# A nanobody against a Fusobacterium DUF5655 protein

The surface this nanobody covers on its target, a DUF5655 domain-containing protein from Fusobacterium, combines an exposed strand, aromatic residues in nearby loops and a scattering of charges. All structures and binding effects described here are predicted by computer; none has been measured in a laboratory.

Target, possibly one domain of the full protein: MSTWKFDDNFGYMESREYLDQIMKEFNDLFKTDGLLLNKTSVGIRFDSFKGYDISIEAFFIKVPRLDYKIEIFRIEQPLVKEYPITVFNSIVKQNEECWDIESLKEAVERITTSRRLNDIINNLRSRVLYAY

Starting nanobody: QVQLVESGGGLVQPGRSLRLSCAASGYDIKRSEMAWYRQAPGKQRELVASINSRGDGEYADSVKGRFTISRDNGKNTVYLQMNSLKPEDTAVYYCNVNNGEYWGQGTQVTVSS

In silico complex, binder last:
Amino acid sequence: MSTWKFDDNFGYMESREYLDQIMKEFNDLFKTDGLLLNKTSVGIRFDSFKGYDISIEAFFIKVPRLDYKIEIFRIEQPLVKEYPITVFNSIVKQNEECWDIESLKEAVERITTSRRLNDIINNLRSRVLYAY
Amino acid sequence: QVQLVESGGGLVQPGRSLRLSCAASGYDIKRSEMAWYRQAPGKQRELVASINSRGDGEYADSVKGRFTISRDNGKNTVYLQMNSLKPEDTAVYYCNVNNGEYWGQGTQVTVSS
Repeated sequence: MSTWKFDDNFGYMESREYLDQIMKEFNDLFKTDGLLLNKTSVGIRFDSFKGYDISIEAFFIKVPRLDYKIEIFRIEQPLVKEYPITVFNSIVKQNEECWDIESLKEAVERITTSRRLNDIINNLRSRVLYAY
Repeated sequence: QVQLVESGGGLVQPGRSLRLSCAASGYDIKRSEMAWYRQAPGKQRELVASINSRGDGEYADSVKGRFTISRDNGKNTVYLQMNSLKPEDTAVYYCNVNNGEYWGQGTQVTVSS
């Protein structure tokens, strides 16, 4: 018996696959330096102007040797649809709306290839070295 | 560094119109949701209107039908057209990136007879 009828056609979410991939890439590059890129759920926010709930995840570099972590960006994504996604750059406190996978990649790459983040990563690598 | 400079405020009579401008520098607004906020004395700053990067506007109930938010990405500027002004619209008006941390000094709007 079913009051419900739906086309059971769920699939992968390309934005989530991309974000998982960039974490894997960081970890492959820097794990031997003692740096890891992790994410955690910050929470869910209702946006009264937009009329839907938004999931918030924070991405941070963790440095276990130093008992330290630093947030580098956040992803804000609706619960009921994939886009728009807001990428919040936690380092310079700026954000971008992304309406497709192409703009999401561009927004994240502006962070991951920035001089500011590169300097942070290299300073942390040096501190891990001198901690030993 | 990021700067947001609001202008266009003033003292006007009820029923009149004002157009506020927000010029951004050090930050390219074209990909961001931008917003106008206002703060009356003794009150919390409140969201008045927002405009997404595609140009779609949303409004607080108190200003729907009277205010229009717009953007000119080429000038790196956001506007708030305020029509049919009421005394309760009296406040300092600020623009910002929606949920952003950069605030200017704002522009005073006073609606009084």

Numbering is sequential along each chain and follows no antibody scheme. The binder's CDR1 and CDR3 loops meet the target stretch from Val92 to Glu97, while CDR2 reaches the target's Glu97, Trp99 and Phe49. Each variant is made from the running best, initially the starting nanobody, and compared with it.

## CDR1, CDR2 and the charged contacts

What would you expect p.Arg31Tyr+p.Asn52Asp+p.Glu58Asn to do to the strength of binding? Probably weaken it. In CDR1, Tyr31 keeps arginine's backbone hydrogen bond with target Glu97 and its packing on Glu96, but no longer touches Arg110. In CDR2, Asp52 still rests on target Trp99 while bringing a negative charge near Glu97, and Asn58 stays against Phe49. Charge repulsion may contribute, but this variant cannot separate the changes.

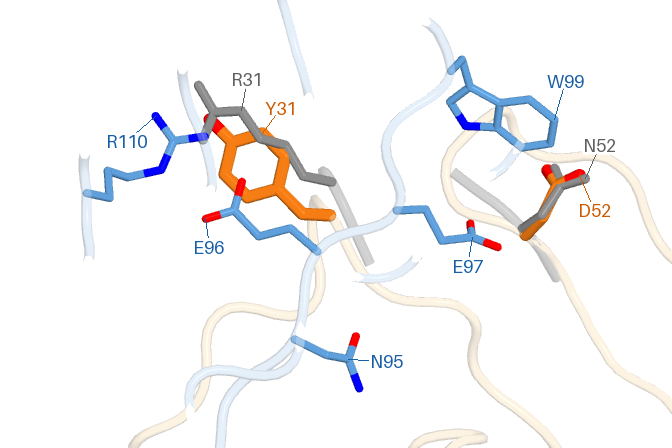
Binder changes p.Arg31Tyr+p.Asn52Asp near target Glu96, Glu97, Trp99 and Arg110, with old side chains gray, new ones orange and target residues blue. Here and below, any dashes link polar atoms that lie close in one sampled model; the description keeps to bonds found in a majority of the models.

Is p.Glu58Asn alone likely to strengthen binding? No, it is probably neutral. Glutamate and asparagine both lie against target Phe49, so that contact appears not to need a charge. The previous setback more likely involves the other two changes, and the starting nanobody remains the running best.

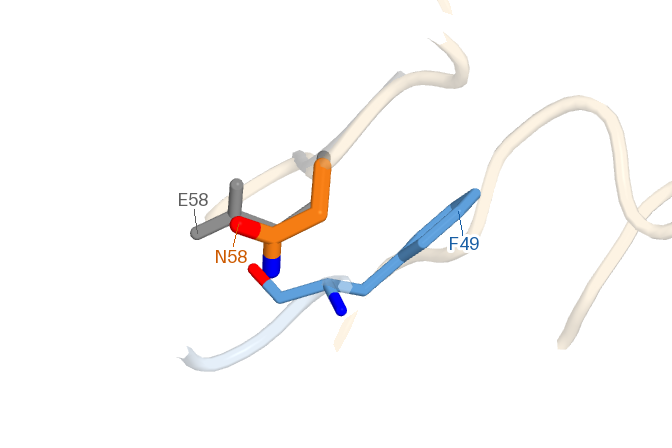
Binder change p.Glu58Asn beside target Phe49.

Will p.Arg31Tyr+p.Arg54Leu+p.Glu101Gln let the binder engage the target more strongly? No, far less strongly, by prediction. Originally, binder Arg31 lies against target Glu96, Arg54 in CDR2 rests on Trp99, and Glu101 in CDR3 forms a salt bridge with Lys93. With all three charges removed, the nanobody cannot be placed reliably, so there are no new contacts to show which loss matters.

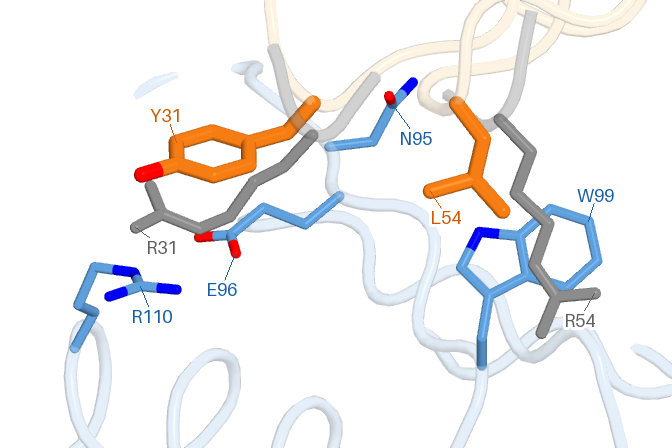
Binder changes p.Arg31Tyr+p.Arg54Leu near target Glu96, Trp99 and Arg110.

Is predicted binding diminished in the p.Glu33His+p.Ser50Val+p.Glu58Leu variant? Yes, greatly. Binder Glu33, in CDR1, had a salt bridge with target Lys50, while Ser50 and Glu58 touched Phe49. Greasier side chains might seem to suit that ring, yet no dependable binding arrangement emerges. Losing the salt bridge is a plausible cause, though it is not tested separately.

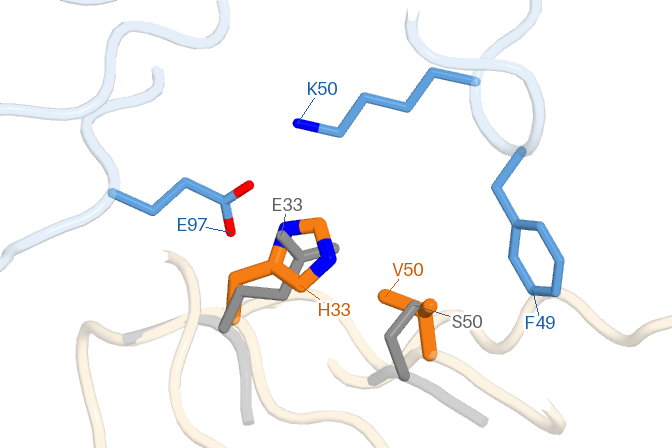
Binder changes p.Glu33His+p.Ser50Val near target Phe49, Lys50 and Glu97.

## Along the target's exposed strand

What, if anything, should p.Val97Tyr do to binding? Probably strengthen it. The binder's Val97, in CDR3, only grazes target Asn95. Tyrosine lies against Gln94 and forms a hydrogen bond with the backbone of Lys93, and binder Asn99 gains a bond to target Glu76. A longer side chain with a polar tip seems to use strand surface that valine cannot reach. This variant becomes the running best.

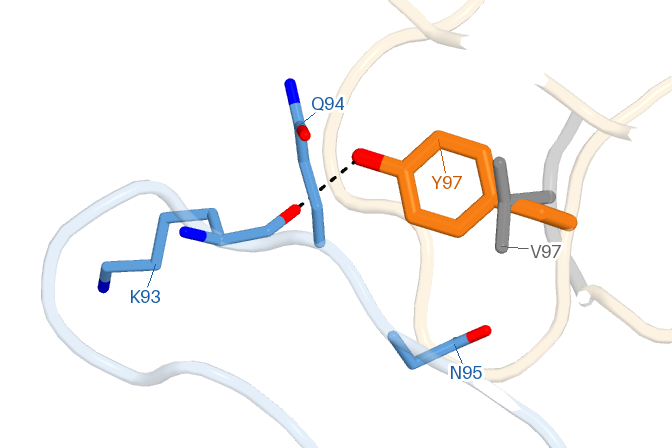
Binder change p.Val97Tyr beside target Lys93, Gln94 and Asn95.

Is p.Arg31Tyr by itself likely to strengthen binding? No, it probably weakens it. In the running best, Arg31 forms a salt bridge with target Glu96 and touches Arg110. Tyrosine loses both, though it still packs on Glu96 and keeps the backbone bond to Glu97. Binder Tyr27 also loses a hydrogen bond to target Asn95. Arginine's contacts apparently outweigh any repulsion from Arg110, so it stays.

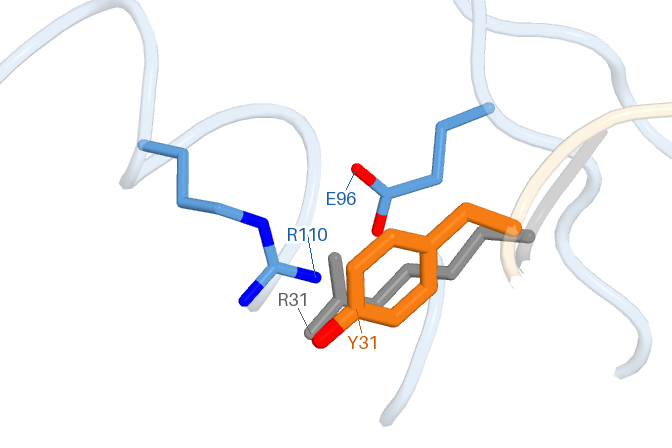
Binder change p.Arg31Tyr beside target Glu96 and Arg110.

Will p.Ser53Thr let the binder engage the target more strongly? No, the model has it binding about as strongly. Threonine retains serine's hydroxyl group, and this CDR2 position keeps its hydrogen bonds to target Glu97 and Trp99. The extra methyl group fits without adding a contact, and the running best is unchanged.

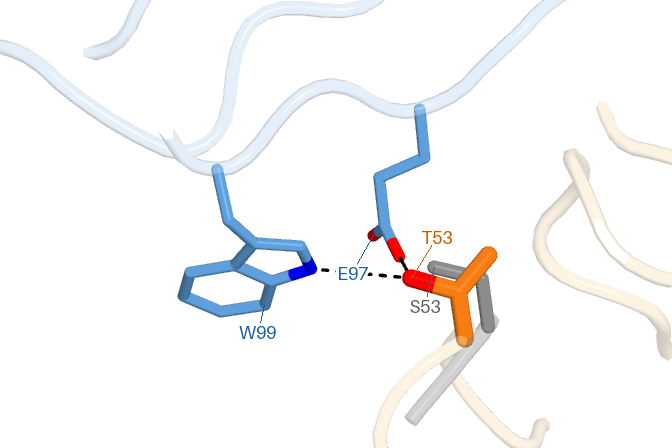
Binder change p.Ser53Thr beside target Glu97 and Trp99.

Is predicted binding diminished in the p.Asn98Tyr variant? No, it is essentially unchanged. Like asparagine, Tyr98 in CDR3 bonds through its backbone to target Asn95. Its ring also reaches Asp47, Phe49 and Lys50, with a hydrogen bond to Asp47. However, binder Tyr27, Tyr97 and Asn99 lose their bonds to target Asn95, Lys93 and Glu76, respectively. Despite small gains nearby, the exchange seems to balance out, and the change is not kept here.

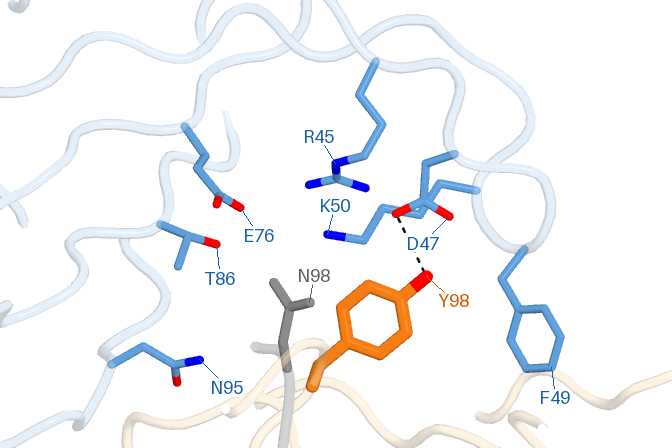
Binder change p.Asn98Tyr near target Asp47, Phe49, Lys50 and Asn95.

What would you expect from p.Ser53Gly? Probably much weaker binding. Glycine removes the side chain that bonds to target Glu97 and Trp99, and no trustworthy model of the complex results. Since threonine is tolerated, the missing hydroxyl is a reasonable suspect, although glycine could also make the loop too flexible.

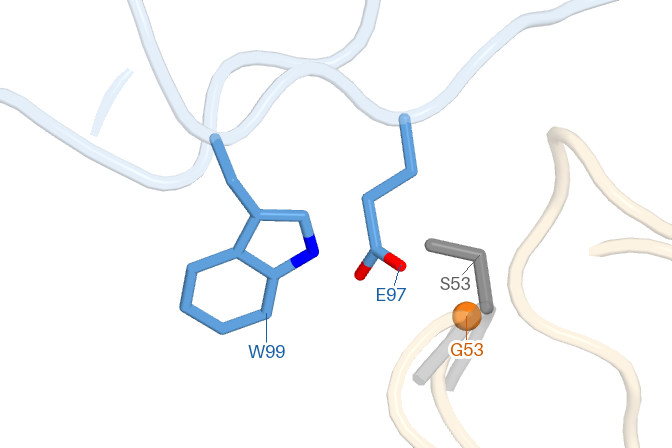
Binder change p.Ser53Gly beside target Glu97 and Trp99.

## Around the target's Phe49

Is p.Ser53Thr+p.Glu58Asn+p.Asn98Tyr likely to strengthen binding? Yes, likely. Binder Thr53 preserves the bonds to target Glu97 and Trp99, Asn58 stays on Phe49, and Tyr98 again bonds to Asp47 and rests against Phe49 and Lys50. Meanwhile, binder Tyr27, Ser32 and residue 98 lose bonds to target Asn95, and Asn52 eases away from Trp99. Each change was neutral alone, and the contacts do not explain why they help together. All three enter the running best.

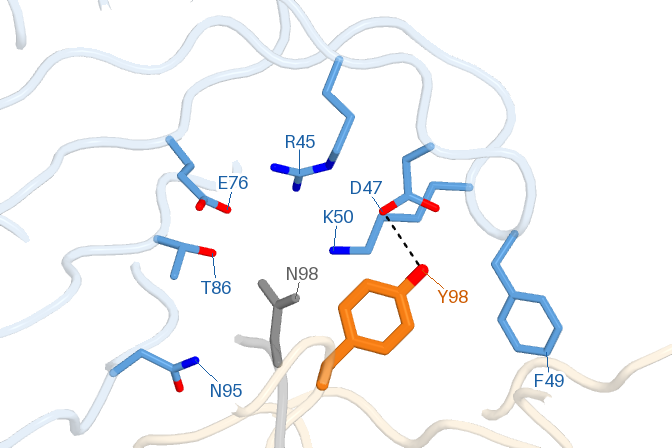
Binder change p.Asn98Tyr in the combined variant, near target Asp47, Phe49 and Lys50.

Will p.Ser50Thr let the binder engage the target more strongly? No, about as strongly, according to the prediction. Threonine takes over serine's CDR2 contact with target Phe49, while binder Tyr98 loses touch with that ring. The added methyl brings no evident benefit, so serine stays.

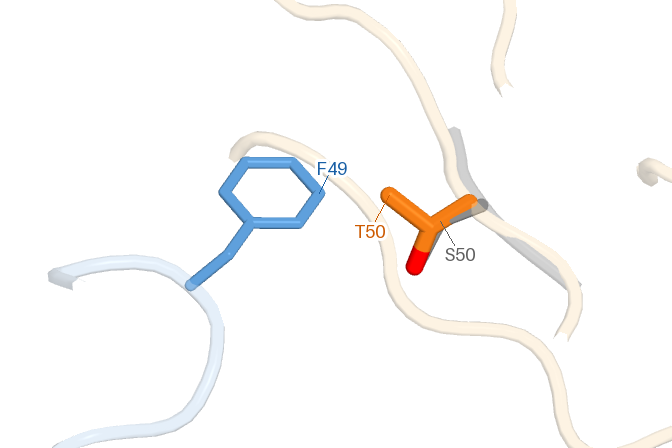
Binder change p.Ser50Thr beside target Phe49.

Is modelled binding diminished in the p.Ser50Trp variant? No, it stays much the same. Tryptophan reaches target Lys50 as well as Phe49, and CDR1 gains contacts with target Thr86 and Asn95, but binder Tyr98 again leaves Phe49. There appears to be room for a large side chain without any net reward. The running best keeps serine.

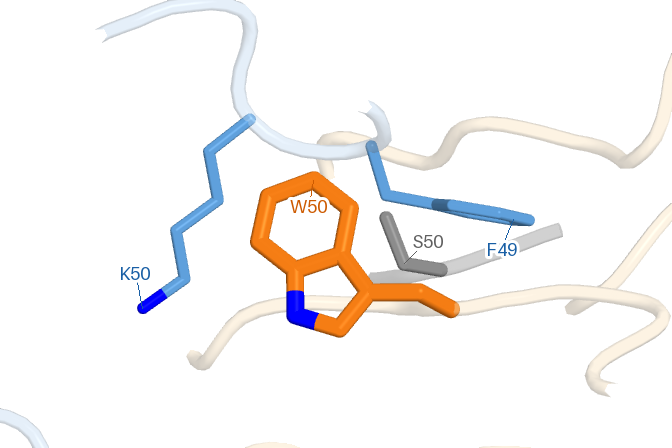
Binder change p.Ser50Trp beside target Phe49 and Lys50.

What should p.Tyr98Glu do to the strength of binding? Probably weaken it severely. Glutamate forms salt bridges with target Arg45 and Lys50, and some hydrogen bonds to Asn95 and Glu76 return. But it also sits near the acidic Asp47 and Glu76, and tyrosine's packing and bond to Asp47 disappear. Binder Ser50 leaves target Phe49 too. Because the much smaller asparagine was tolerated earlier, the likeliest problem is a negative charge in this mixed patch. Tyrosine stays.

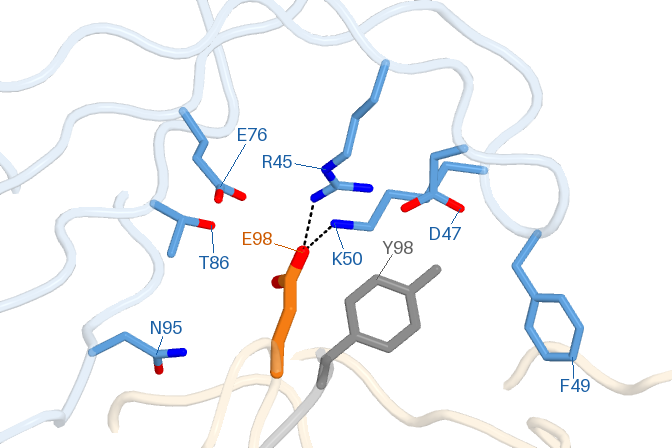
Binder change p.Tyr98Glu among target Arg45, Asp47, Phe49, Lys50 and Glu76.

Is p.Tyr59Ser likely to strengthen binding? No, it is probably neutral. Either side chain at this CDR2 position merely brushes target Phe49. Neighboring Asn58 gains a hydrogen bond to the backbone of Phe49, but the variant does not displace the running best.

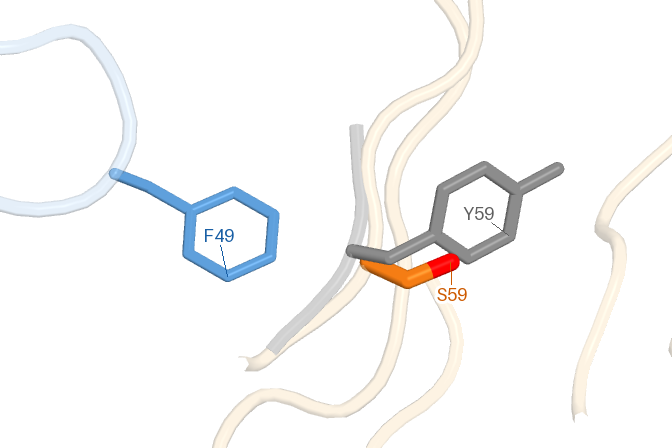
Binder change p.Tyr59Ser near target Phe49.

## The strand and its flanking loops

Will p.Thr53Arg let the binder engage the target more strongly? No, it is predicted to bind less strongly. Arginine looks like a natural partner for target Glu97 and does hydrogen-bond to its backbone, but no salt bridge forms. Threonine's bond to Trp99 is lost, and binder Tyr102 stops packing on target Lys93. A short side chain with a hydroxyl seems better suited here, and threonine is retained.

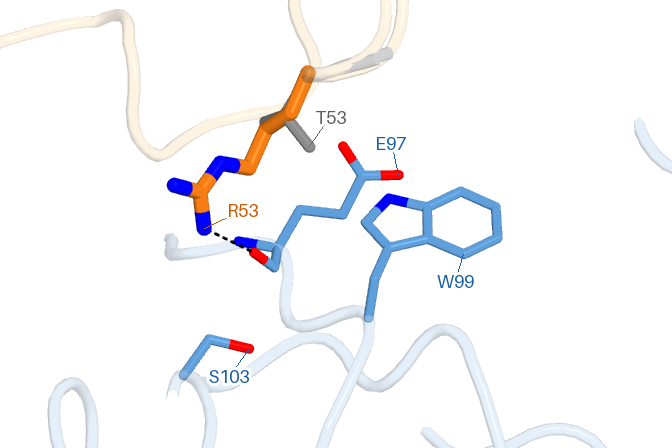
Binder change p.Thr53Arg near target Glu97, Trp99 and Ser103.

Is predicted binding diminished in the p.Tyr97Gln variant? No, it is enhanced. In the running best, Tyr97 lies on target Gln94 and Asn95 but no longer bonds to Lys93. Glutamine gives up Gln94, stays against Asn95 and forms a hydrogen bond with its backbone. Together with the earlier gain over valine, this suggests that reach and hydrogen bonding matter more here than an aromatic ring. This variant becomes the running best.

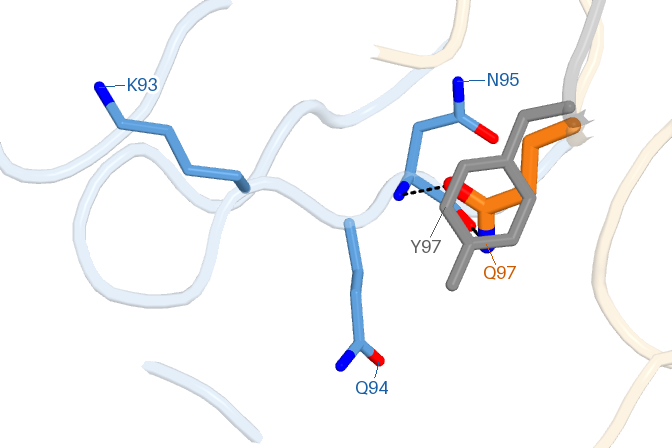
Binder change p.Tyr97Gln beside target Lys93, Gln94 and Asn95.

What would you expect p.Asn52Asp+p.Gly57Ala+p.Tyr102Asn to do to binding? Probably very little. Binder Asn52 by now only skims target Glu97 and Trp99, and aspartate puts a like charge near Glu97. Position 57, also in CDR2, has no lasting contact before or after. In CDR3, Asn102 trades tyrosine's packing on target Lys93 and bond to the Val92 backbone for a bond to the Lys93 backbone. The effects may be small or may cancel, and none of these changes is kept.

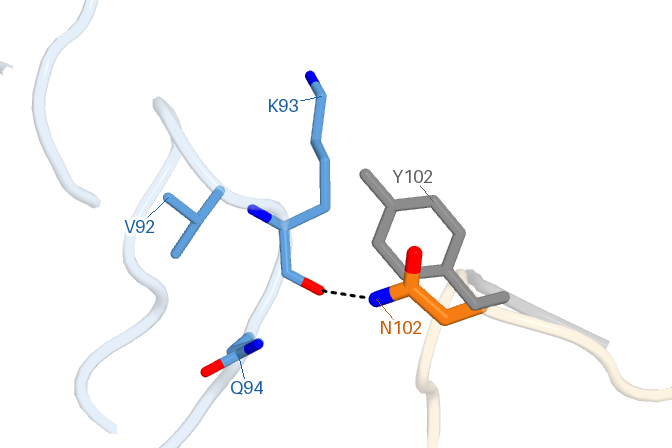
Binder change p.Tyr102Asn beside target Val92, Lys93 and Gln94.

Is p.Tyr59Leu likely to strengthen binding? No, it is probably neutral. Leucine, like tyrosine and serine, scarcely reaches target Phe49. The position seems too peripheral for its chemistry to matter much, and the running best stands.

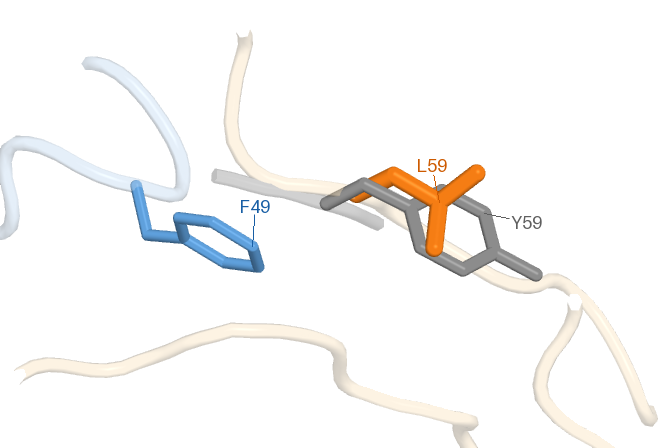
Binder change p.Tyr59Leu near target Phe49.

## What this target wants

The best design overall carries p.Ser53Thr+p.Glu58Asn+p.Val97Gln+p.Asn98Tyr. It is predicted to bind far better than the starting nanobody, with a confidently modelled interface.

Final sequence: QVQLVESGGGLVQPGRSLRLSCAASGYDIKRSEMAWYRQAPGKQRELVASINTRGDGNYADSVKGRFTISRDNGKNTVYLQMNSLKPEDTAVYYCNQYNGEYWGQGTQVTVSS

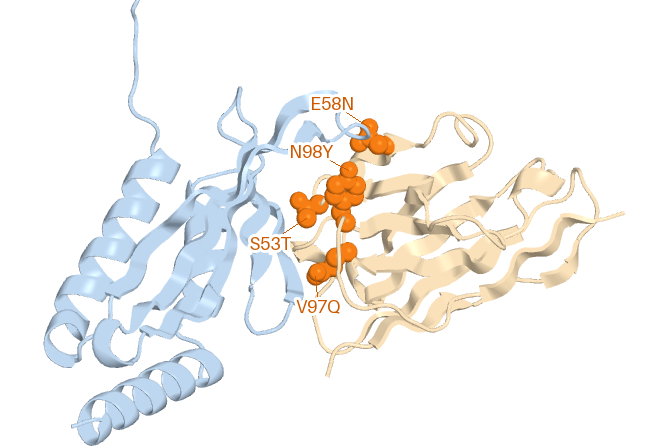
The final complex, with the target pale blue, the binder pale orange and side chains that differ from the start shown as orange spheres.

The predictions favor a binder that hydrogen-bonds along the target's exposed strand while covering the aromatic residues in its flanking loops. Binder position 97 does best with glutamine, which reaches the backbone of target Asn95. Position 53 favors serine or threonine, bonded to target Glu97 and Trp99. Position 31 prefers arginine to tyrosine beside target Glu96. Position 98 suits an uncharged side chain, with tyrosine spanning target Asp47, Phe49 and Lys50, although its advantage appears only together with Thr53 and Asn58.

Binder Glu33, paired with target Lys50, and Arg54, resting on Trp99, are prudent to keep, though neither is changed in isolation. Positions 50 and 59 tolerate quite different side chains, and added bulk at 50 brings no predicted gain.

The predictions argue against glycine or arginine at binder position 53, tyrosine at 31 and glutamate at 98. On a surface with such mixed charges, a new salt bridge must be weighed against the like charges beside it and the packing it replaces.